# Swapping side chains on a nanobody against a PadR regulator

The target was a bacterial protein containing the N-terminal domain of a PadR transcription regulator, and the sequence may represent just one domain. The site spanned a helical surface and neighbouring strands, mixing aromatic and charged side chains.

Target sequence: MRIESDLMRGAGPTAVLKLLDHRHMYGYELVDALAARTDGVLAMGQSTLYPLLYNLEAKGFIEGAWEKAESGRERKYYRLTATGRKRLADETAQWQRLAGAMKEIGVLPLLAGVMA

Starting nanobody: QVQLQESGGGLVQPGGSLRLSCAASGDISSFNMVGWYRQAPGHQRELVAVKFKDDGSIYTESVKGRFTISRDNARKMVYLQMNSLKPEDTAVYYCNAMKLERPDDDDDPSYYWGQGTQVTVSS

Predicted starting complex, target first:
């Protein structure tokens, strides 16, 4: 089950940055992790993922390194940069603020046990 | 088996302009991305610009507003117009293309590279 493309456009980049915070990955690993870690909610195909990756790389939030796979083919691995870690922290805060606002309006359920 | 060949590199003064060309030996309209990378001595290849199949473009921050990538599928050409050149733009520039193929054991895209053309920006 996937979310609409406009929401994916906002959430996808943050999700990719978060996955790369743990370790470097190549494109197939990111496709697999997005699907597996979110039960398909943030799944995206390669034709959607690669433009997103190029955009993050161009902004300096991730960087690619060219390594040879065991097959002898070059493989592009991505990792988070120092600037990317700062961006992820900022986006994490923004998502927390957005979630709080959506709870106040009633789109998301209010916290259980909130005192009046 | 598309082969890529760059031209248009050279020596230029700061503030100058160059236009890089990349000739493909075959059809490039099916490639998901075409683009330019550059490599200065002692550094890894870094992304400069990409042009998507759907005509979108992405530029690394250091060249944004100064460089323009374009693609002419009919002529099998990729271009990089480079304006307001700076000494830090000095590098070998590589034409690159990427195609998403049917899955194989590696599940990786196919990447195609030119031989590189030297750009030197020096006062």
């Amino acid at each position: 089950m996937r979310i609409e493309s406009d929401l994916m456009r906002g959430a996808g980049p943050t999700a990719v940055l978060k996955l790369l915070d743990h370790r470097h990955m190549y494109g197939y690993e990111l496709v697999d992790a997005l699907a597996a870690r979110t039960d398909g909610v943030l799944a995206m195909g390669q034709s959607t993922l690669y433009p997103l990756l190029y955009n993050l790389e161009a902004k300096g939030f991730i960087e690619g390194a060219w390594e040879k796979a065991e097959s002898g083919r070059e493989r592009k691995y991505y990792r988070l940069t120092a600037t990317g870690r700062k961006r992820l922290a900022d986006e994490t805060a923004q998502w927390q603020r957005l979630a709080g606002a959506m709870k106040e309006i009633g789109v998301l359920p209010l916290l259980a046990g909130v005192m009046a | 088996q598309v082969q890529l060949q760059e031209s248009g590199g050279g020596l230029v003064q700061p503030g100058g302009s160059l236009r890089l060309s990349c000739a493909a030996s075959g059809d490039i309209s099916s490639f998901n991305m075409v683009g330019w990378y550059r490599q200065a001595p002692g550094h890894q290849r870094e992304l400069v610009a990409v042009k998507f199949k759907d005509d979108g473009s992405i530029y690394t921050e250091s060249v944004k507003g100064r460089f323009t990538i374009s693609r002419d599928n009919a002529r099998k050409m990729v271009y990089l117009q480079m304006n307001s050149l700076k000494p830090e733009d000095t590098a070998v520039y590589y034409c690159n293309a990427m195609k998403l193929e049917r899955p194989d054991d590696d599940d990786d895209p196919s990447y195609y590279w030119g031989q590189g053309t030297q750009v030197t920006v020096s006062s």

Numbering is sequential along each chain and follows no antibody scheme. Every structure and binding effect here was inferred by computation, and none was observed experimentally.

The target's helices presented Tyr28, Gln46, Tyr50, Pro51 and Tyr54, while its strands supplied Trp66, Arg73, Glu74, Arg75 and Lys76. Each design was built from, and compared with, the best so far, called the working design.

## 1. D107E

The D107E swap in CDR3 was expected to help. The binder's Asp107 had packed on target Tyr28, whereas Glu107 hydrogen-bonded through its backbone to target Gln46. Binder Asp108 took over the Tyr28 contact, and binder Tyr111 gained packing on target Lys76. Glutamate keeps the charge but is longer, so the benefit may have come from the loop resettling. This became the working design.

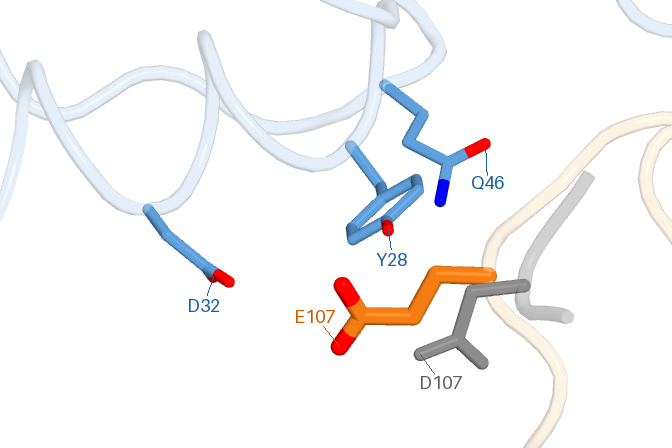
D107E near target Tyr28, Asp32 and Gln46, with the old side chain gray, the new one orange and target residues blue. Here and below, any dashes link polar atoms that lie close in one sampled model; the text follows the consensus of the predictions, so the two can differ.

## 2. F52V, E107R, P109K

Together, F52V, E107R and P109K scored far below the working design and were dropped. In CDR2, the smaller Val52 kept target Pro51 but lost Phe52's packing on target Tyr54. In CDR3, Arg107 gave up the bond to target Gln46, although Lys109 hydrogen-bonded to Gln46 and Tyr50. Binder Asp108 lost its salt bridge with target Arg75. Lost aromatic packing and added positive charge near the target's arginines were both plausible causes.

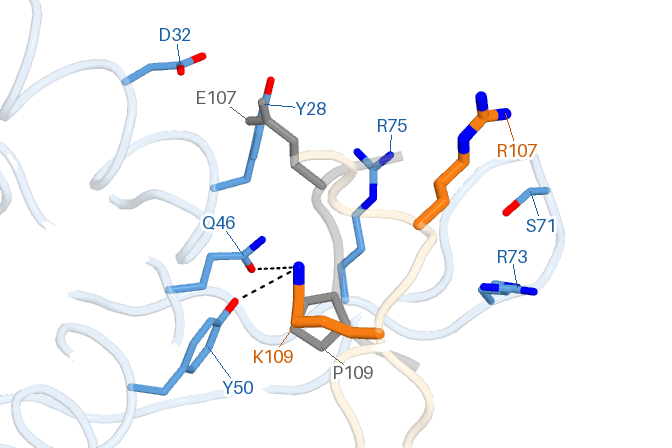
P109K and E107R with target Tyr28, Gln46, Tyr50, Arg73 and Arg75.

## 3. S110D

S110D left the score essentially unchanged. Ser110 in CDR3 had only grazed target Arg73, and Asp110 formed a salt bridge with it. Exposed ion pairs often gain little because both partners must shed water, which may have applied here. The working design kept serine.

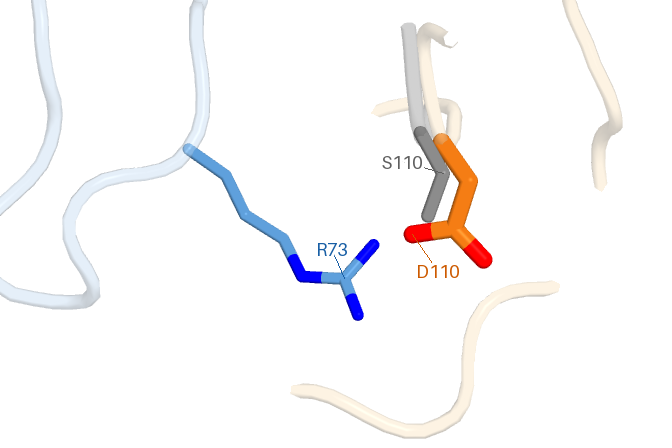
S110D beside target Arg73.

## 4. N96Y, L100G, D106Q

The CDR3 swaps N96Y, L100G and D106Q underperformed badly in silico and were discarded. Tyr96 reached target Tyr54 and Trp66, where asparagine had merely brushed Trp66, and Gln106 gained packing on target Tyr28. Gly100, however, lost leucine's packing on target Gln46 and Tyr50, and binder Phe52 came off target Tyr54. Removing a hydrophobic side chain and loosening the loop may have outweighed the new contacts.

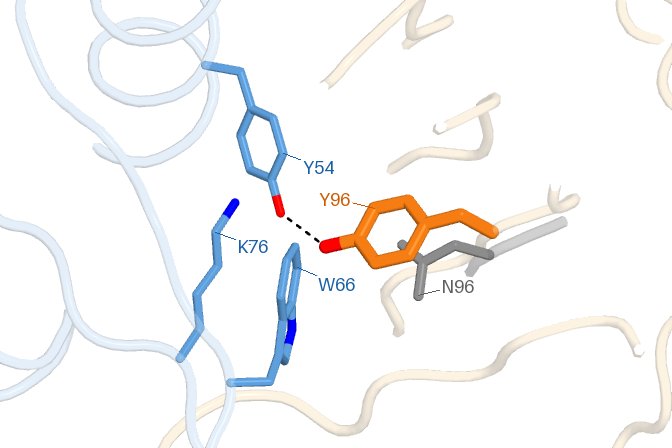
N96Y with target Tyr54, Trp66 and Lys76.

## 5. F31M

With F31M, predicted affinity stayed about level. Neither side chain at this CDR1 position made steady contact with the target, so there was probably little to gain or lose. The swap was not kept.

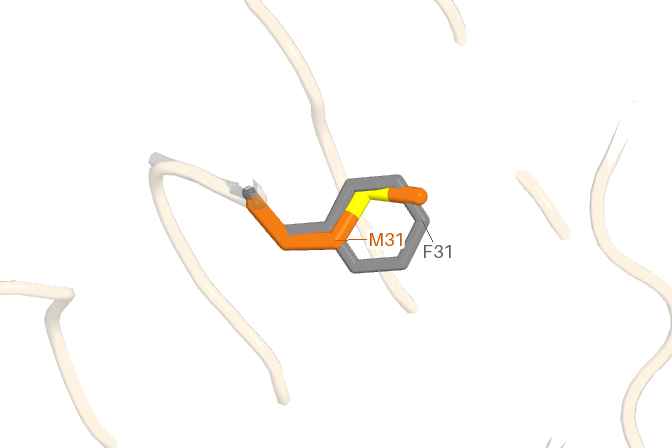
F31M, with no target residue close enough to be drawn.

## 6. M33I, P109Q, Y111V

Combining M33I, P109Q and Y111V gave roughly a tie. In CDR1, Ile33 added target Tyr50 to methionine's contact with Tyr54. In CDR3, Gln109 gave up proline's packing on Tyr50, and Val111 held target Trp66 but not Lys76. Gains and losses may have cancelled, but the binder's Pro109 and Tyr111 were evidently replaceable in this setting. The working design stood.

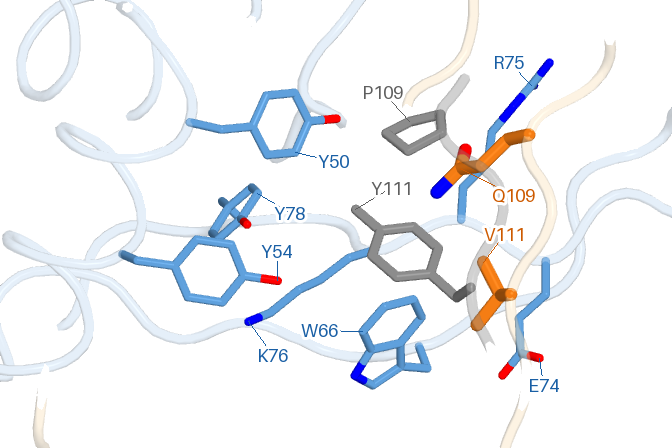
Y111V and P109Q with target Tyr50, Trp66, Glu74, Arg75 and Lys76.

## 7. Y59D, L100G, Y111N

Y59D, L100G and Y111N were expected to reduce affinity sharply. CDR2 position 59 only skimmed target Ala58 before and after. Gly100 again lost target Gln46 and Tyr50, while the small, polar Asn111 scarcely reached target Trp66 and no longer packed on Lys76. The whole nanobody shifted, perhaps because CDR3 had lost its hold on both the helix and the strands. None of these swaps was retained.

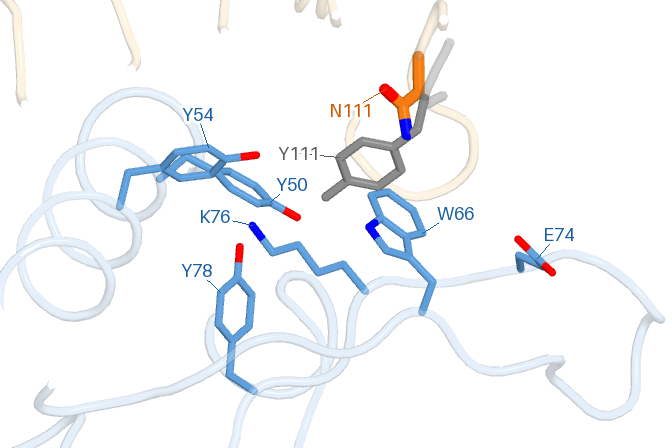
Y111N with target Tyr54, Trp66, Glu74 and Lys76.

## 8. G56I, L100F, D106S

The design carrying G56I, L100F and D106S was superior by the score, and it became the working design. Position 56 in CDR2 still made no steady contact, and Ser106 only brushed target Tyr28. Phe100 packed on target Gln46 and Tyr50 as leucine had, but with a broader, aromatic face.

Nearby, binder Phe52 gained target Tyr50 and binder Ile58 gained target Pro51. The backbone bond to target Gln46 passed from binder Glu107 to Arg102. A snugger fit around the helix was a reasonable explanation, though no swap was tested alone.

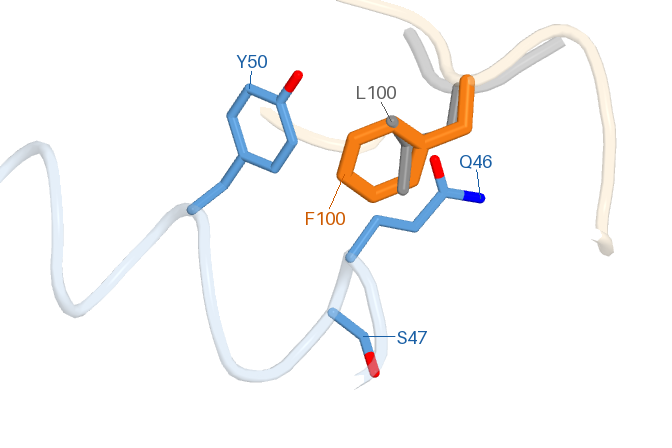
L100F against target Gln46, Ser47 and Tyr50.

## 9. S110D

Tried on the new working design, S110D again made no real difference to the score. Asp110 turned serine's glancing contact with target Arg73 into a salt bridge, while binder Arg102 and Asp105 lost their hydrogen bonds to target Gln46. One polar interaction may simply have replaced others, and serine stayed.

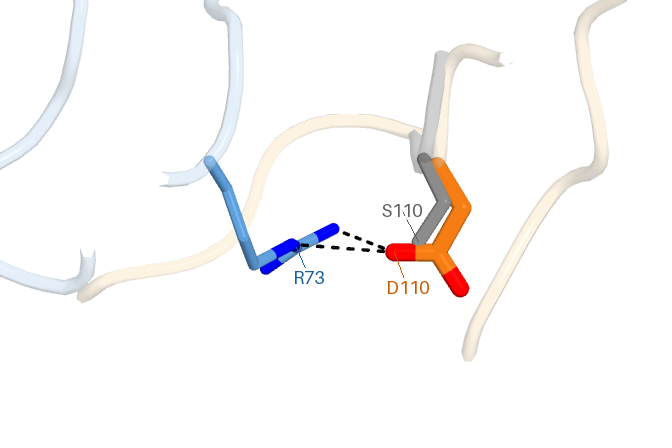
S110D next to target Arg73.

## 10. E101A

E101A was expected neither to help nor to hurt. Glu101 in CDR3 had no steady target contact. Ala101 bonded through its backbone to target Gln46, while binder Asp105 let go of that residue. Gln46 apparently accepted different loop partners about equally well. The swap was left out.

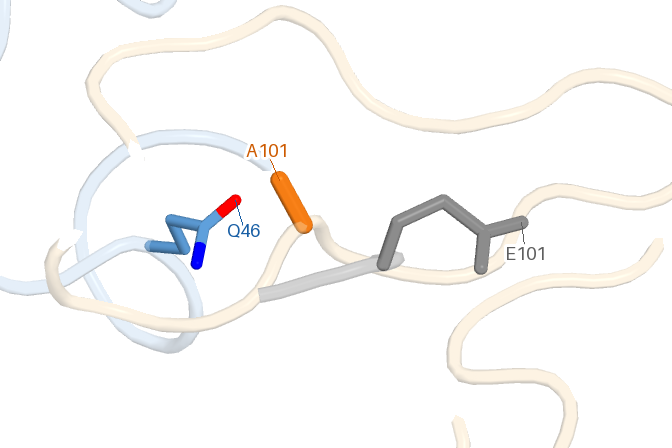
E101A near target Gln46.

## 11. F52H, D105G, Y111N

F52H, D105G and Y111N were far inferior by the score and were set aside. Phe52 had covered target Tyr50, Pro51 and Tyr54, but the smaller, more polar His52 kept only Pro51. Gly105 lost aspartate's hydrogen bonds to target Gln46 and its packing on Val31. Asn111 held target Trp66 but lost Lys76. Since Asp105's bonds had just proved dispensable, the lost aromatic packing seemed the likelier cause.

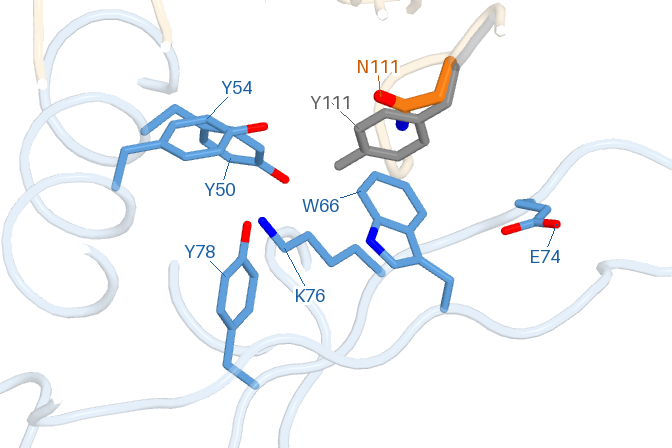
Y111N among target Tyr54, Trp66, Glu74 and Lys76.

## 12. P103S, D108W, Y111I

The CDR3 swaps P103S, D108W and Y111I were expected to hurt considerably. Ser103 lost proline's faint contact with target Gln46. Trp108 packed on target Arg75, but without aspartate's salt bridge, its packing on Tyr28 or its backbone bond to Arg73. Ile111 kept only target Trp66, as valine had in the tied design 6. That hinted that the bulky tryptophan or a more flexible loop contributed. The working design was unchanged.

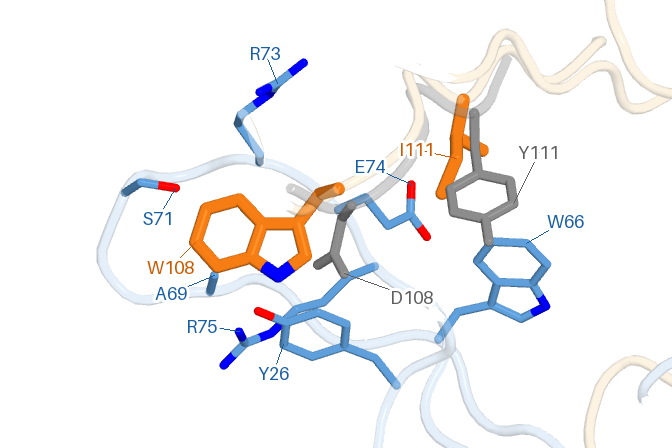
D108W and Y111I with target Tyr26, Trp66, Arg73 and Arg75.

## 13. N96R, F100L, Y111G

N96R, F100L and Y111G underperformed severely in silico and were abandoned. The complex could not be placed reliably, so no new contacts could be read. Previously, Asn96 had brushed target Trp66, Phe100 had packed on Gln46 and Tyr50, and Tyr111 on Trp66 and Lys76. Leucine had served at position 100 before, so suspicion fell more on the large, charged Arg96 and the missing side chain at 111.

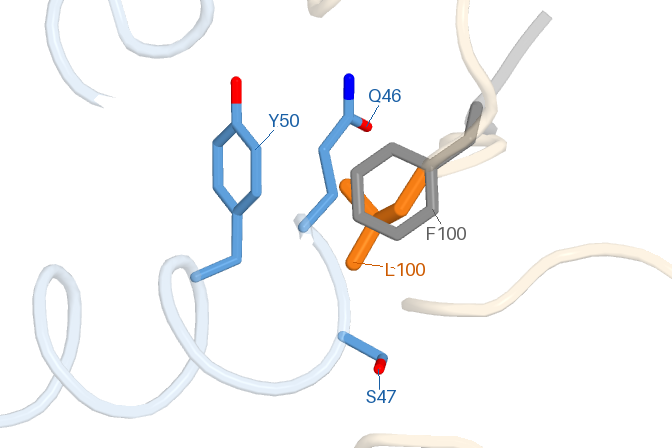
F100L with target Gln46, Ser47 and Tyr50.

## 14. Y59W, R102N, D108H

Y59W, R102N and D108H scored about even with the working design and were not adopted. Trp59, like tyrosine, hardly met target Ala58. Asn102 lost the backbone bond to target Gln46. His108 exchanged the salt bridge with target Arg75 for packing across Tyr26, Tyr28 and Arg75. The negative charge at binder position 108 therefore looked optional, perhaps provided that the residue still reached Tyr28.

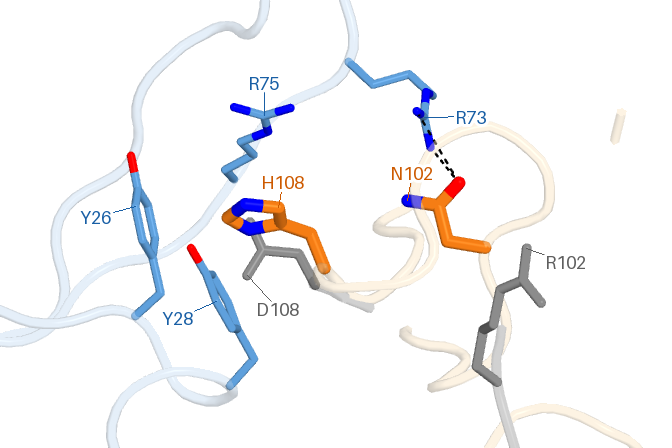
D108H and R102N with target Tyr26, Tyr28, Arg73 and Arg75.

## 15. F100V, P103G, P109T

Predicted affinity fell with F100V, P103G and P109T, so they were not carried forward. Val100 still met target Gln46 and Tyr50, but with less surface to offer. Gly103 made no steady contact. Thr109 hydrogen-bonded to Tyr50 in place of proline's packing there and its backbone bond to target Arg73. Shrinking the hydrophobic side chain while removing two prolines may have left CDR3 less well organized.

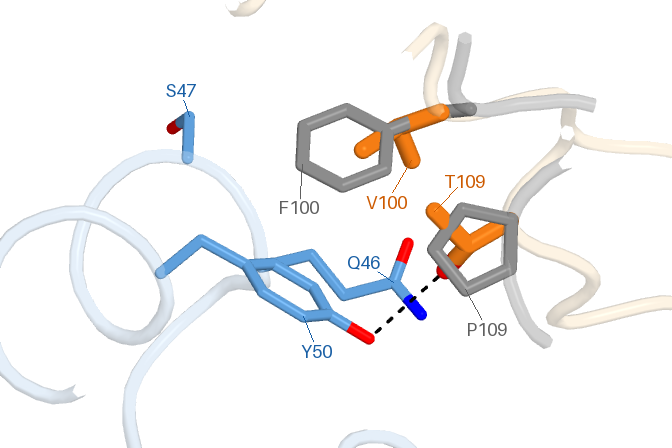
F100V and P109T with target Gln46, Ser47 and Tyr50.

## 16. M33A

On its own, M33A scored neither above nor below the working design to any real degree. Met33 had packed on target Tyr54, and alanine made no steady contact. Binder Leu47, Val50, Phe52 and Ile58 also surrounded that ring, which may have made methionine redundant. The working design kept Met33.

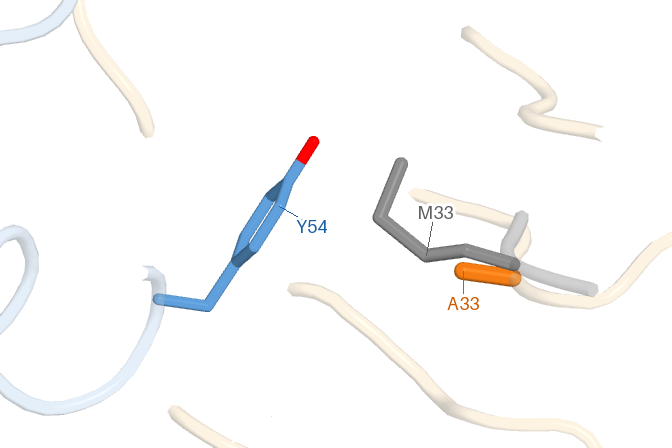
M33A beside target Tyr54.

## 17. F52N, I58K, R102K

F52N, I58K and R102K were expected to reduce affinity greatly and were rejected. Asn52 lost all of phenylalanine's packing on target Tyr50, Pro51 and Tyr54. Lys58 kept target Asn55 but gave up Pro51 and Tyr54, and Lys102 lost the bond to Gln46. Framework residue Leu47 also came away from target Tyr54 and Ala58. Polar side chains in CDR2 probably suited this largely nonpolar patch poorly.

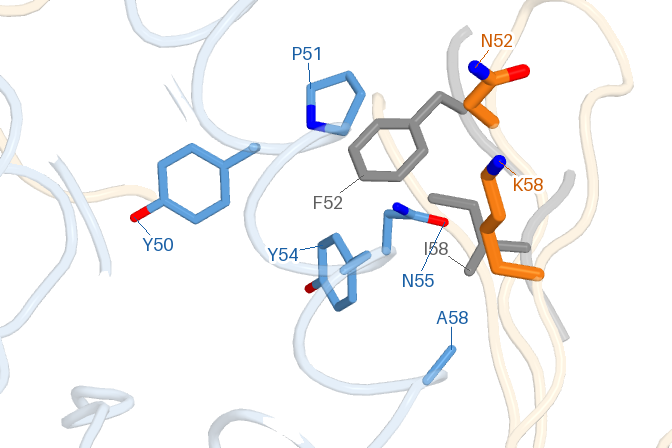
I58K and F52N with target Tyr50, Pro51, Tyr54, Asn55 and Ala58.

## What this target wants from a binder

The best overall was design 8, which carried G56I, L100F, D106S and D107E. It outperformed the starting nanobody in silico, with a confidently predicted interface.

Final sequence: QVQLQESGGGLVQPGGSLRLSCAASGDISSFNMVGWYRQAPGHQRELVAVKFKDDISIYTESVKGRFTISRDNARKMVYLQMNSLKPEDTAVYYCNAMKFERPDDSEDPSYYWGQGTQVTVSS

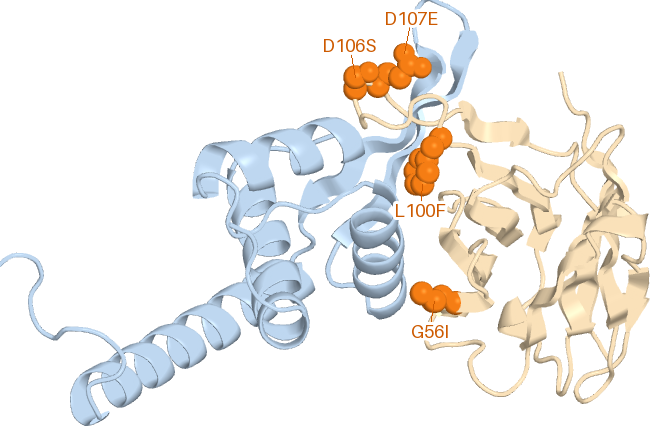
The final complex, with the target pale blue, the binder pale orange and the side chains that differ from the start as orange spheres.

The predictions favored hydrophobic cover over the target's Tyr50, Pro51 and Tyr54, supplied by binder Leu47, Val50, Phe52, Ile58, Met98 and Phe100. They pointed to phenylalanine at 52 and a large hydrophobic residue at 100, although those positions only ever changed alongside others. Binder Tyr37, Tyr111 and Trp113 covered target Trp66. Tyrosine was the safest choice at 111, since valine appeared in a tied design but isoleucine, asparagine and glycine only in much poorer ones.

At the polar edge, the predictions preferred glutamate to aspartate at binder position 107 and accepted aspartate or histidine at 108. Hydrogen bonds to target Gln46 were largely interchangeable, and an extra salt bridge to target Arg73 brought no gain. The combinations to avoid, by these predictions, were those with small or polar residues at binder position 52, glycine at 100, or added positive charge in CDR3.